# A three-helix minibinder against a ParD family antitoxin

A tyrosine near the target's C-terminal end stands out in this site, with binder side chains packed around it and a binder glutamate hydrogen-bonded to it. The target is a type II toxin-antitoxin system ParD family antitoxin from the DPANN group, and the binder has 93 residues. All structures and outcomes here are computed, with a model rating each interface in place of a measurement.

Target sequence: MNVILKGHAKAVAENMVRFGYVNTQSEAIRMALTTFAKTQMTEEQLVQMKLDWIDEQVKLGKRRVLNSEQALGKYAKLLKHEAKIESK

Starting binder: SLSLEELLFNADMVRRYLRKWSRKWRALKAKGKKSKKEEKEIKILIFEIRLAFMQLMELLKAAEKKPGKSPEQKLMIRLYRKDAQKIIKEVNN

Modelled complex:
Amino acid sequence: MNVILKGHAKAVAENMVRFGYVNTQSEAIRMALTTFAKTQMTEEQLVQMKLDWIDEQVKLGKRRVLNSEQALGKYAKLLKHEAKIESK
Amino acid sequence: SLSLEELLFNADMVRRYLRKWSRKWRALKAKGKKSKKEEKEIKILIFEIRLAFMQLMELLKAAEKKPGKSPEQKLMIRLYRKDAQKIIKEVNN
């Protein structure tokens, strides 16, 4: 992602580099966003972001998944039993 | 017995089926006129949703008993339970 900073935000990022907090503007942006998340976002919001990221990993095929039989565990046999009754 | 991490992985997997089946159920329920096949499908979805809810509640109960949970893991359990309870309440109405 390419970000163009203007005005006060640009000045802050440049001075973060100048004052030695980070080595680059990209690092300044990352540090500011991380600090915002750590200090301003609720734990519930941070967990929801993690769950959304996990959802994306599943969609992309980067995370193992279970089929419905595996997921339901002991209840999987009840699913098969109900399907048999319904088909009669 | 499963570790905390395995319990939460399994809970996430069950939660995904619970959400998938509830979306299908809502879509079918929202239709005005339904075929006999669609009416049967609604009944099957309700059964599937209820089984997923029962499995998820057992997994979350087991996870709650594990020591050493991080604040993040405690919140995940709470959110998984909250989402599931909302879905089952909707289905039971």
């Amino acid at each position: 992602m390419n970000v163009i900073l203007k005005g006060h935000a640009k000045a802050v990022a440049e001075n973060m580099v100048r004052f030695g907090y980070v080595n680059t503007q990209s690092e300044a942006i990352r540090m500011a966003l991380t600090t915002f998340a750590k200090t301003q976002m609720t734990e519930e919001q941070l967990v929801q972001m993690k769950l959304d990221w996990i959802d994306e990993q599943v969609k992309l095929g980067k995370r193992r998944v279970l089929n419905s039989e595996q997921a339901l565990g002991k209840y999987a046999k009840l699913l098969k039993h109900e399907a048999k009754i319904e088909s009669k | 017995s499963l570790s905390l991490e395995e319990l939460l992985f399994n809970a996430d997997m069950v939660r995904r089926y619970l959400r998938k089946w509830s979306r299908k159920w809502r879509a079918l329920k929202a239709k005005g006129k339904k075929s006999k096949k669609e009416e049967k499908e609604i009944k099957i979805l309700i059964f599937e949703i209820r089984l997923a809810f029962m499995q998820l509640m057992e997994l979350l109960k087991a996870a709650e008993k594990k020591p050493g949970k991080s604040p993040e893991q405690k919140l995940m359990i709470r959110l998984y339970r909250k989402d599931a309870q909302k879905i089952i309440k909707e289905v039971n109405n």

The tyrosine is target Y75, and it meets L51, M54, Q55 and E58 of binder helix 2. Helix 1 lays F9, M13 and Y17 along the target loop from R64 to N67, while helix 3 faces the target helix around V47 and L51. Each round makes one substitution in the baseline, the best binder so far.

## Helix 3 and the loop contacts of helix 1

Round 1 tries D83Y, which scores about level with the baseline. The aspartate on helix 3 has no steady partner, whereas the tyrosine rests against target L51, and binder I44 picks up target E86. The added contacts bring no clear predicted benefit, so D83 stays.

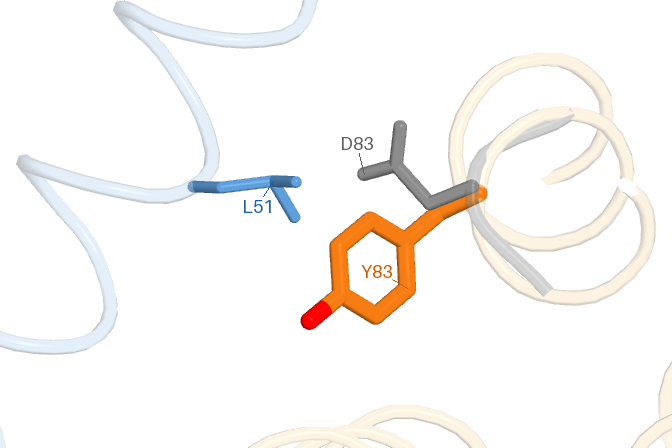
D83Y beside target L51, with the old binder laid onto the new pose, the old side chain gray, the new one orange and target residues blue. These views use one predicted model apiece and draw its polar contacts as dashes; the text follows the consensus of the predictions, so the two can differ.

In round 2, F9E scores below the baseline. F9 on helix 1 lies against target R64 and L66, and with glutamate the complex cannot be placed reliably. The loop probably needs nonpolar cover here more than a countercharge for its arginine. F9 is retained.

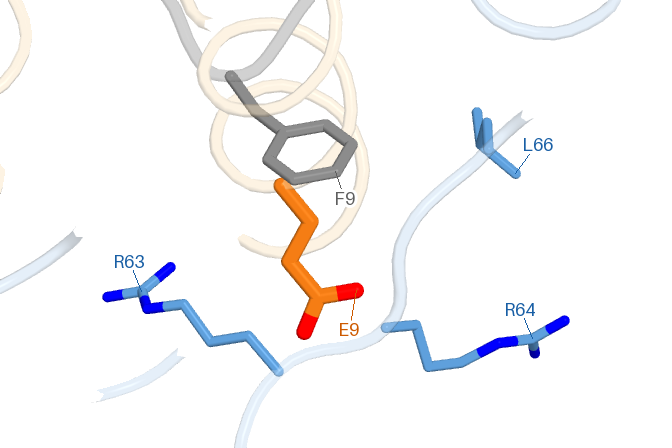
F9E with target R63, R64 and L66.

M13L, in round 3, scores far below the baseline and is dropped. M13, a turn along from F9, nestles against target V65 and L66, but the leucine variant gives no dependable pose. Both residues are hydrophobic, so shape is the likely issue: a flexible, unbranched methionine may fit where a forked leucine cannot.

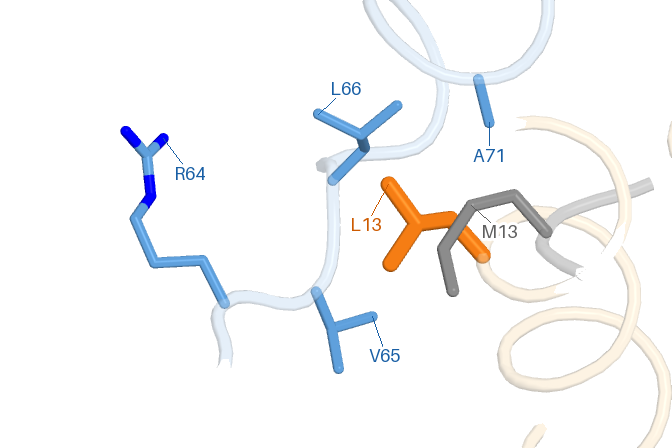
M13L with target R64, V65, L66 and A71.

## Helices 1 and 2 along the target's helices

Round 4 brings F47N, and the variant scores on a par with the baseline. On helix 2, F47 covers target L78, L79 and E82, while asparagine only hydrogen-bonds to that glutamate. Either the polar bond offsets the lost packing or the ring contributes little. The baseline is unchanged.

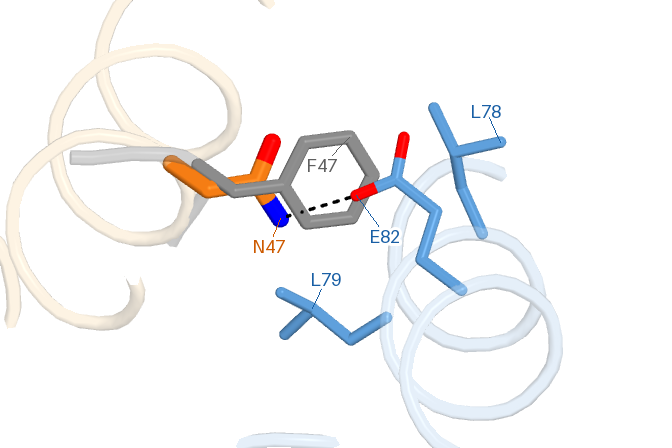
F47N with target L78, L79 and E82.

With R19H, round 5 scores about even. Histidine gives up the salt bridge from helix 1 to target D55 and finds no lasting partner, while binder I44 gains contact with target E86. The bridge seems dispensable in this setting, though R19 remains in the baseline.

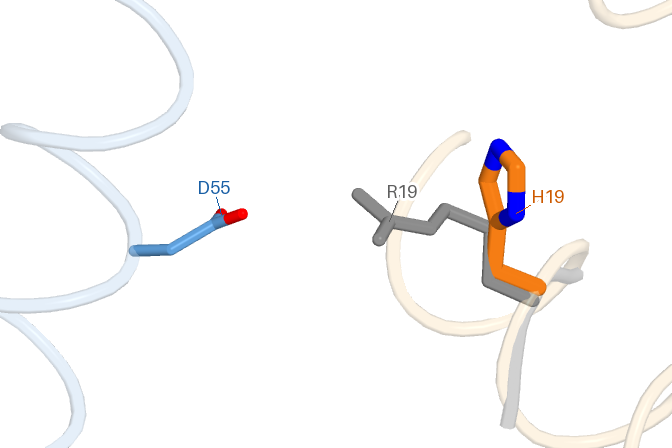
R19H beside target D55.

E48N scores much like the baseline in round 6 and is not adopted. Both side chains lean from helix 2 onto target L79. Asparagine adds a hydrogen bond to the backbone of target K80, and binder W21 also reaches target L79, but these additions appear to count for little.

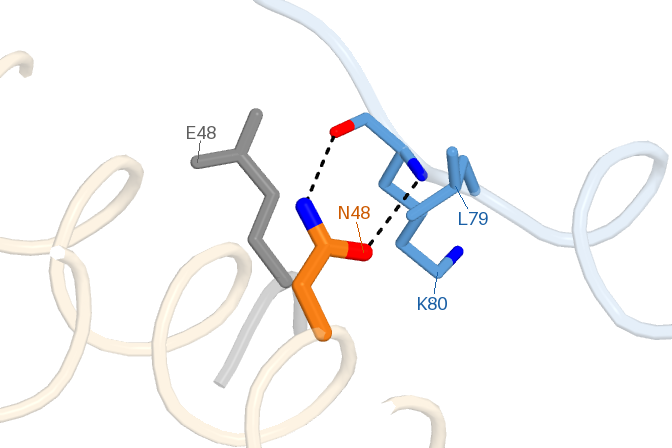
E48N with target L79 and K80.

Round 7 tries F47I, which scores above the baseline. Isoleucine lets go of target L78 and L79, keeps target E82 and reaches target E86, which binder K43 now touches too. Since asparagine makes no difference here, the gain may come from a compact, nonpolar side chain fitting against the glutamates' carbon stems. F47I is carried forward.

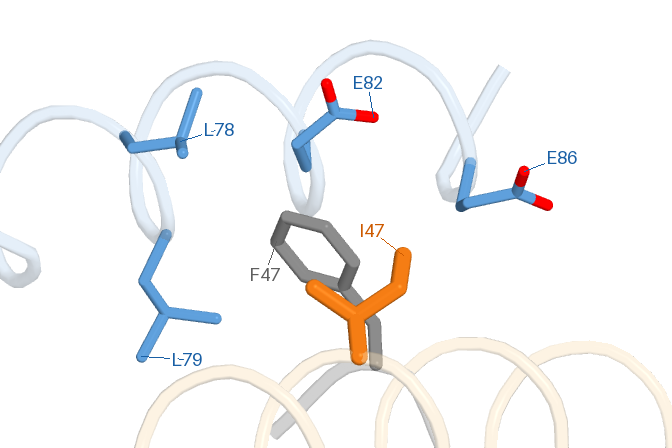
F47I with target L78, L79, E82 and E86.

In round 8, R15A scores above the new baseline and is kept as well. The arginine on helix 1 forms a salt bridge with target D55, whereas alanine only grazes target L51. Its neighbours rearrange: binder D12 gains packing on target I54 and a salt bridge with target R63, and binder R19 hydrogen-bonds to target Q48. Meanwhile binder R16 leaves target V58, and binder E72 leaves target K50. Removing a long side chain plausibly lets helix 1 settle more favourably.

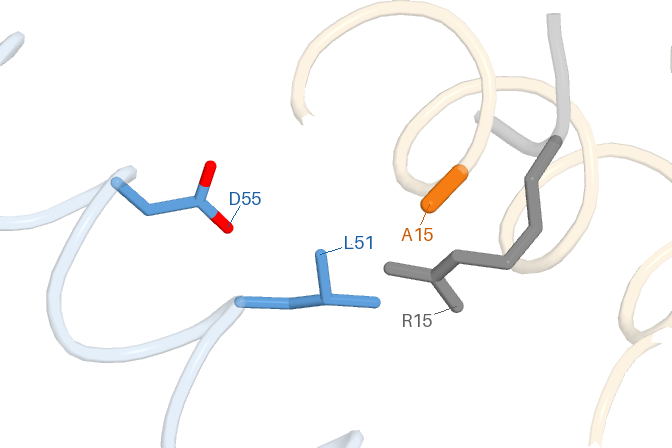
R15A with target L51 and D55.

## The target's stretch from E43 to R63

Round 9 introduces M76E, which scores level with the baseline. On helix 3, methionine's packing against target V47 and K50 gives way to a salt bridge with that lysine. Binder D12 also pairs with the lysine, and binder Y80 meets target L51. The trade looks even, and M76 stays.

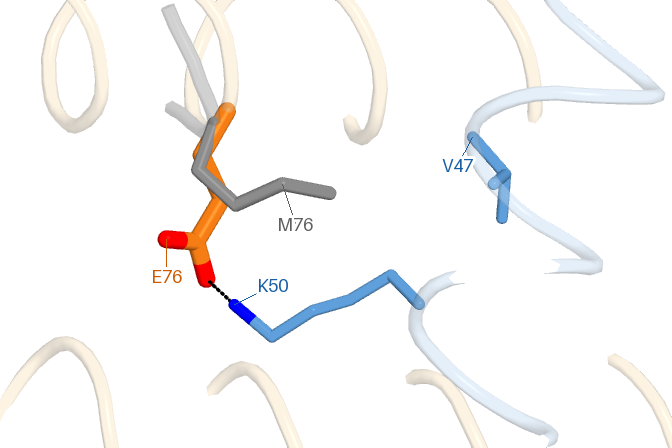
M76E with target V47 and K50.

D12L, in round 10, scores far below the baseline and is discarded. Leucine preserves helix 1's contact with target I54 but cannot form the salt bridge to target R63. Helix 3 changes too: binder L79 trades target L46 for V47, and binder K82 and D83 lose their packing on target E43 and V47, respectively. The missing charge pair is a likely cause, though those shifts may contribute.

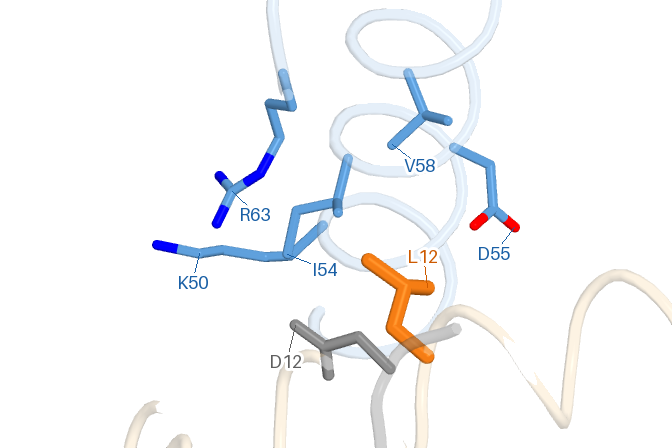
D12L with target K50, I54, D55, V58 and R63.

For L79F in round 11, the score is essentially unchanged. Leucine on helix 3 touches target E43 and L46, and phenylalanine touches only the latter. Extra bulk seems to offer nothing here, so the binder keeps its leucine.

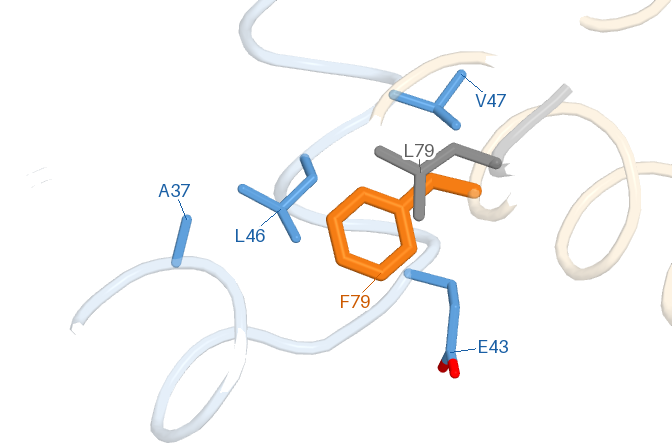
Binder L79F with target A37, E43, L46 and V47.

Round 12 makes K82N and scores about the same as the baseline. This helix 3 position stays against target E43, with a hydrogen bond replacing the salt bridge. A neutral polar partner apparently serves as well as a charged one, and K82 is left in place.

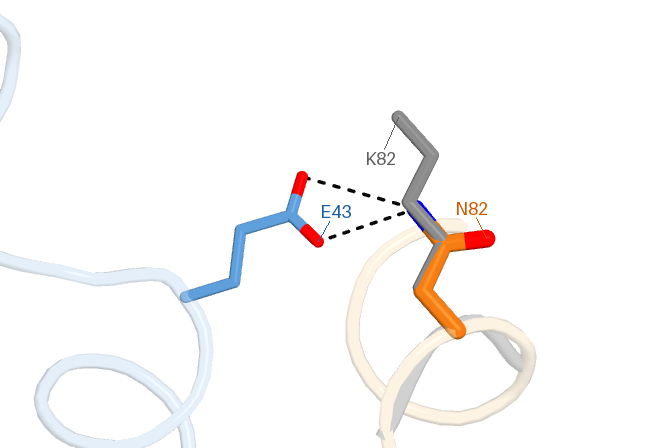
K82N beside target E43.

In round 13, M76V scores on a par with the baseline and is set aside. The shorter valine holds target K50 but loses target V47, while binder Y80 gains target K50 and L51. Together with M76E, this suggests a tolerant position whose neighbours can compensate.

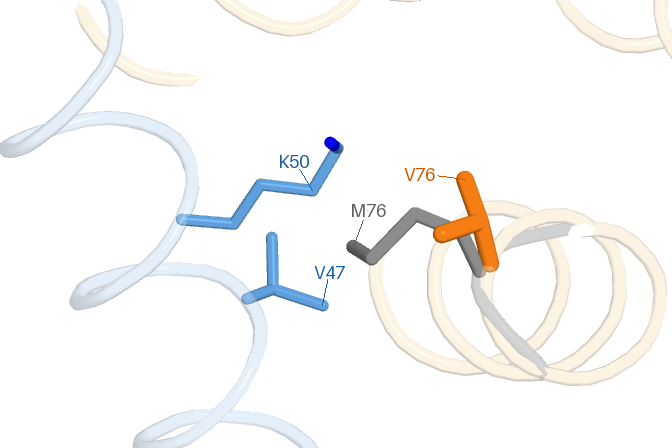
M76V with target V47 and K50.

D12E scores below the baseline in round 14. Like aspartate, glutamate lies against target I54 and pairs with target R63, so the contacts do not explain the drop. The extra methylene may make the same pairing more strained or more costly to hold still. D12 is retained.

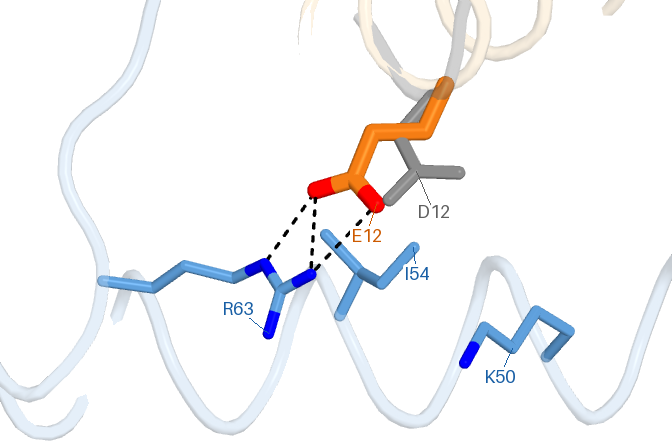
D12E with target K50, I54 and R63.

## Target E86 and the region around Q48

Round 15 tests K43R, which scores even with the baseline. Arginine keeps helix 2 against target E86 and adds a salt bridge to it. So near the target's end, that pair may be too exposed or mobile to matter, and K43 stays.

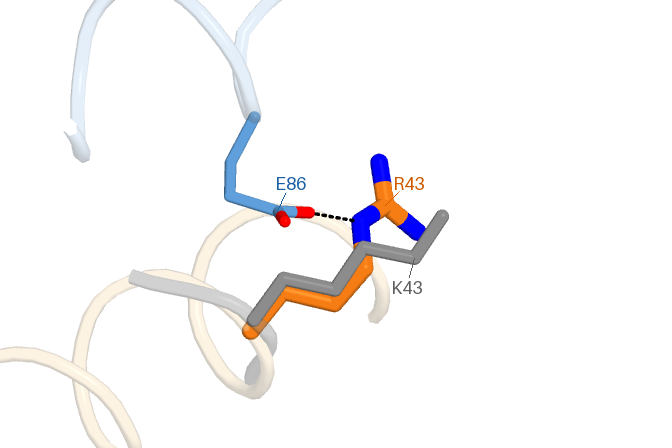
K43R beside target E86.

With R19E, round 16 scores far below the baseline. Binder R19 by now hydrogen-bonds to target Q48 and rests on target L51, and the glutamate variant has no trustworthy pose. Histidine is tolerated on an earlier baseline, so the penalty may reflect repulsion from target D52 and D55, the loss of arginine's newer contacts, or both. R19 is kept.

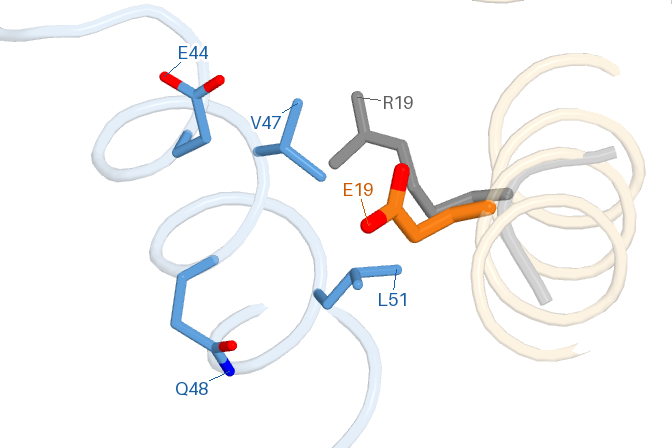
R19E with target E44, V47, Q48 and L51.

Round 17 returns to D83Y, which scores above the baseline and is carried forward. Both aspartate and tyrosine now touch target V47, though the ring probably covers it better. On helix 1, R16 gains target I54, and R19 adds a hydrogen bond to the backbone of target Q48 and a salt bridge with target D52. The same substitution is neutral in round 1, so its value seems to depend on the background set by F47I+R15A.

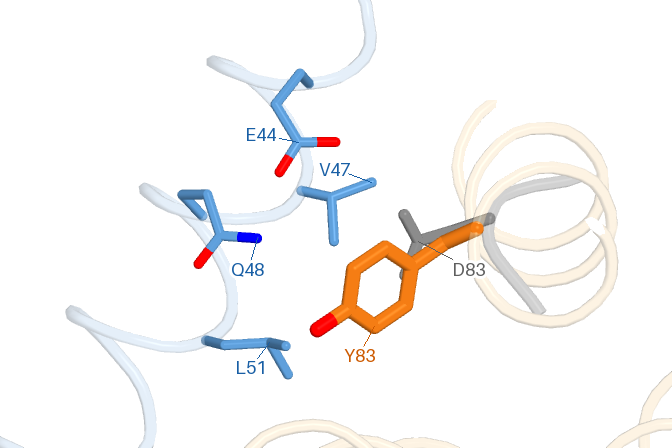
D83Y with target E44, V47, Q48 and L51.

In round 18, L75I scores level with the baseline and is not taken up. In this background the leucine on helix 3 has no consistent target contact, and isoleucine merely brushes target K38, as might be expected at the rim of an interface.

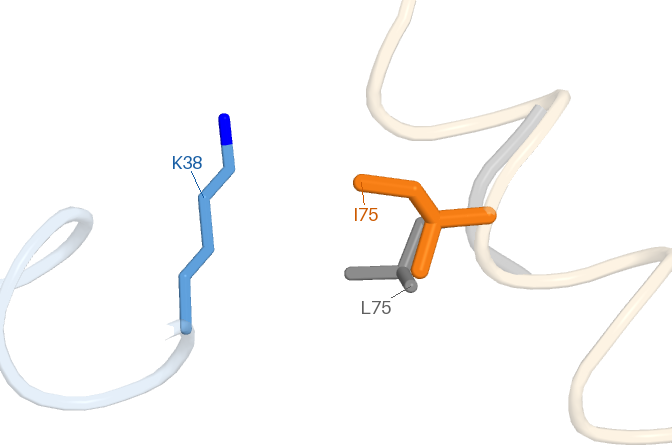
L75I beside target K38.

## The interface as a whole

The best design carries R15A+F47I+D83Y. It scores far above the starting binder, and its interface is predicted with confidence.

Final binder: SLSLEELLFNADMVARYLRKWSRKWRALKAKGKKSKKEEKEIKILIIEIRLAFMQLMELLKAAEKKPGKSPEQKLMIRLYRKYAQKIIKEVNN

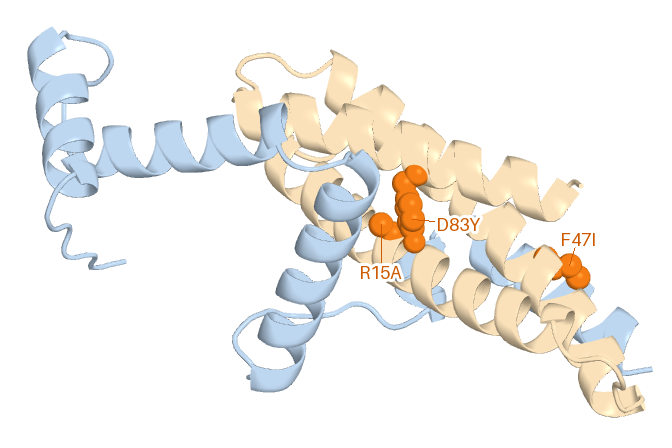
The final complex, with the target pale blue, the binder pale orange and the side chains changed by R15A+F47I+D83Y as orange spheres.

The predictions favor a binder whose helix 1 fits the target's loop closely: aromatic F9 and flexible M13 over target R64 to L66, and a short acid, D12, paired with target R63. Further along, they favor a small residue at binder position 15, with binder R16 and R19 supplying positive charge to the patch of target D52 and D55.

On helix 2, the preferred residue at 47 is a compact isoleucine against target E82. On helix 3, it is a tyrosine at 83 over target V47, once the other two substitutions are present. Binder Y17 hydrogen-bonds to the target backbone, and binder L51, M54, Q55 and E58 enclose target Y75, although no round tests their importance.

The changes to avoid for predicted binding are glutamate at binder positions 9 or 19, leucine at 13, and either a longer acid or a nonpolar residue at 12. Binder positions 43, 48, 75, 76, 79 and 82 accept the substitutions tried, and new polar contacts there bring no clear computed gain.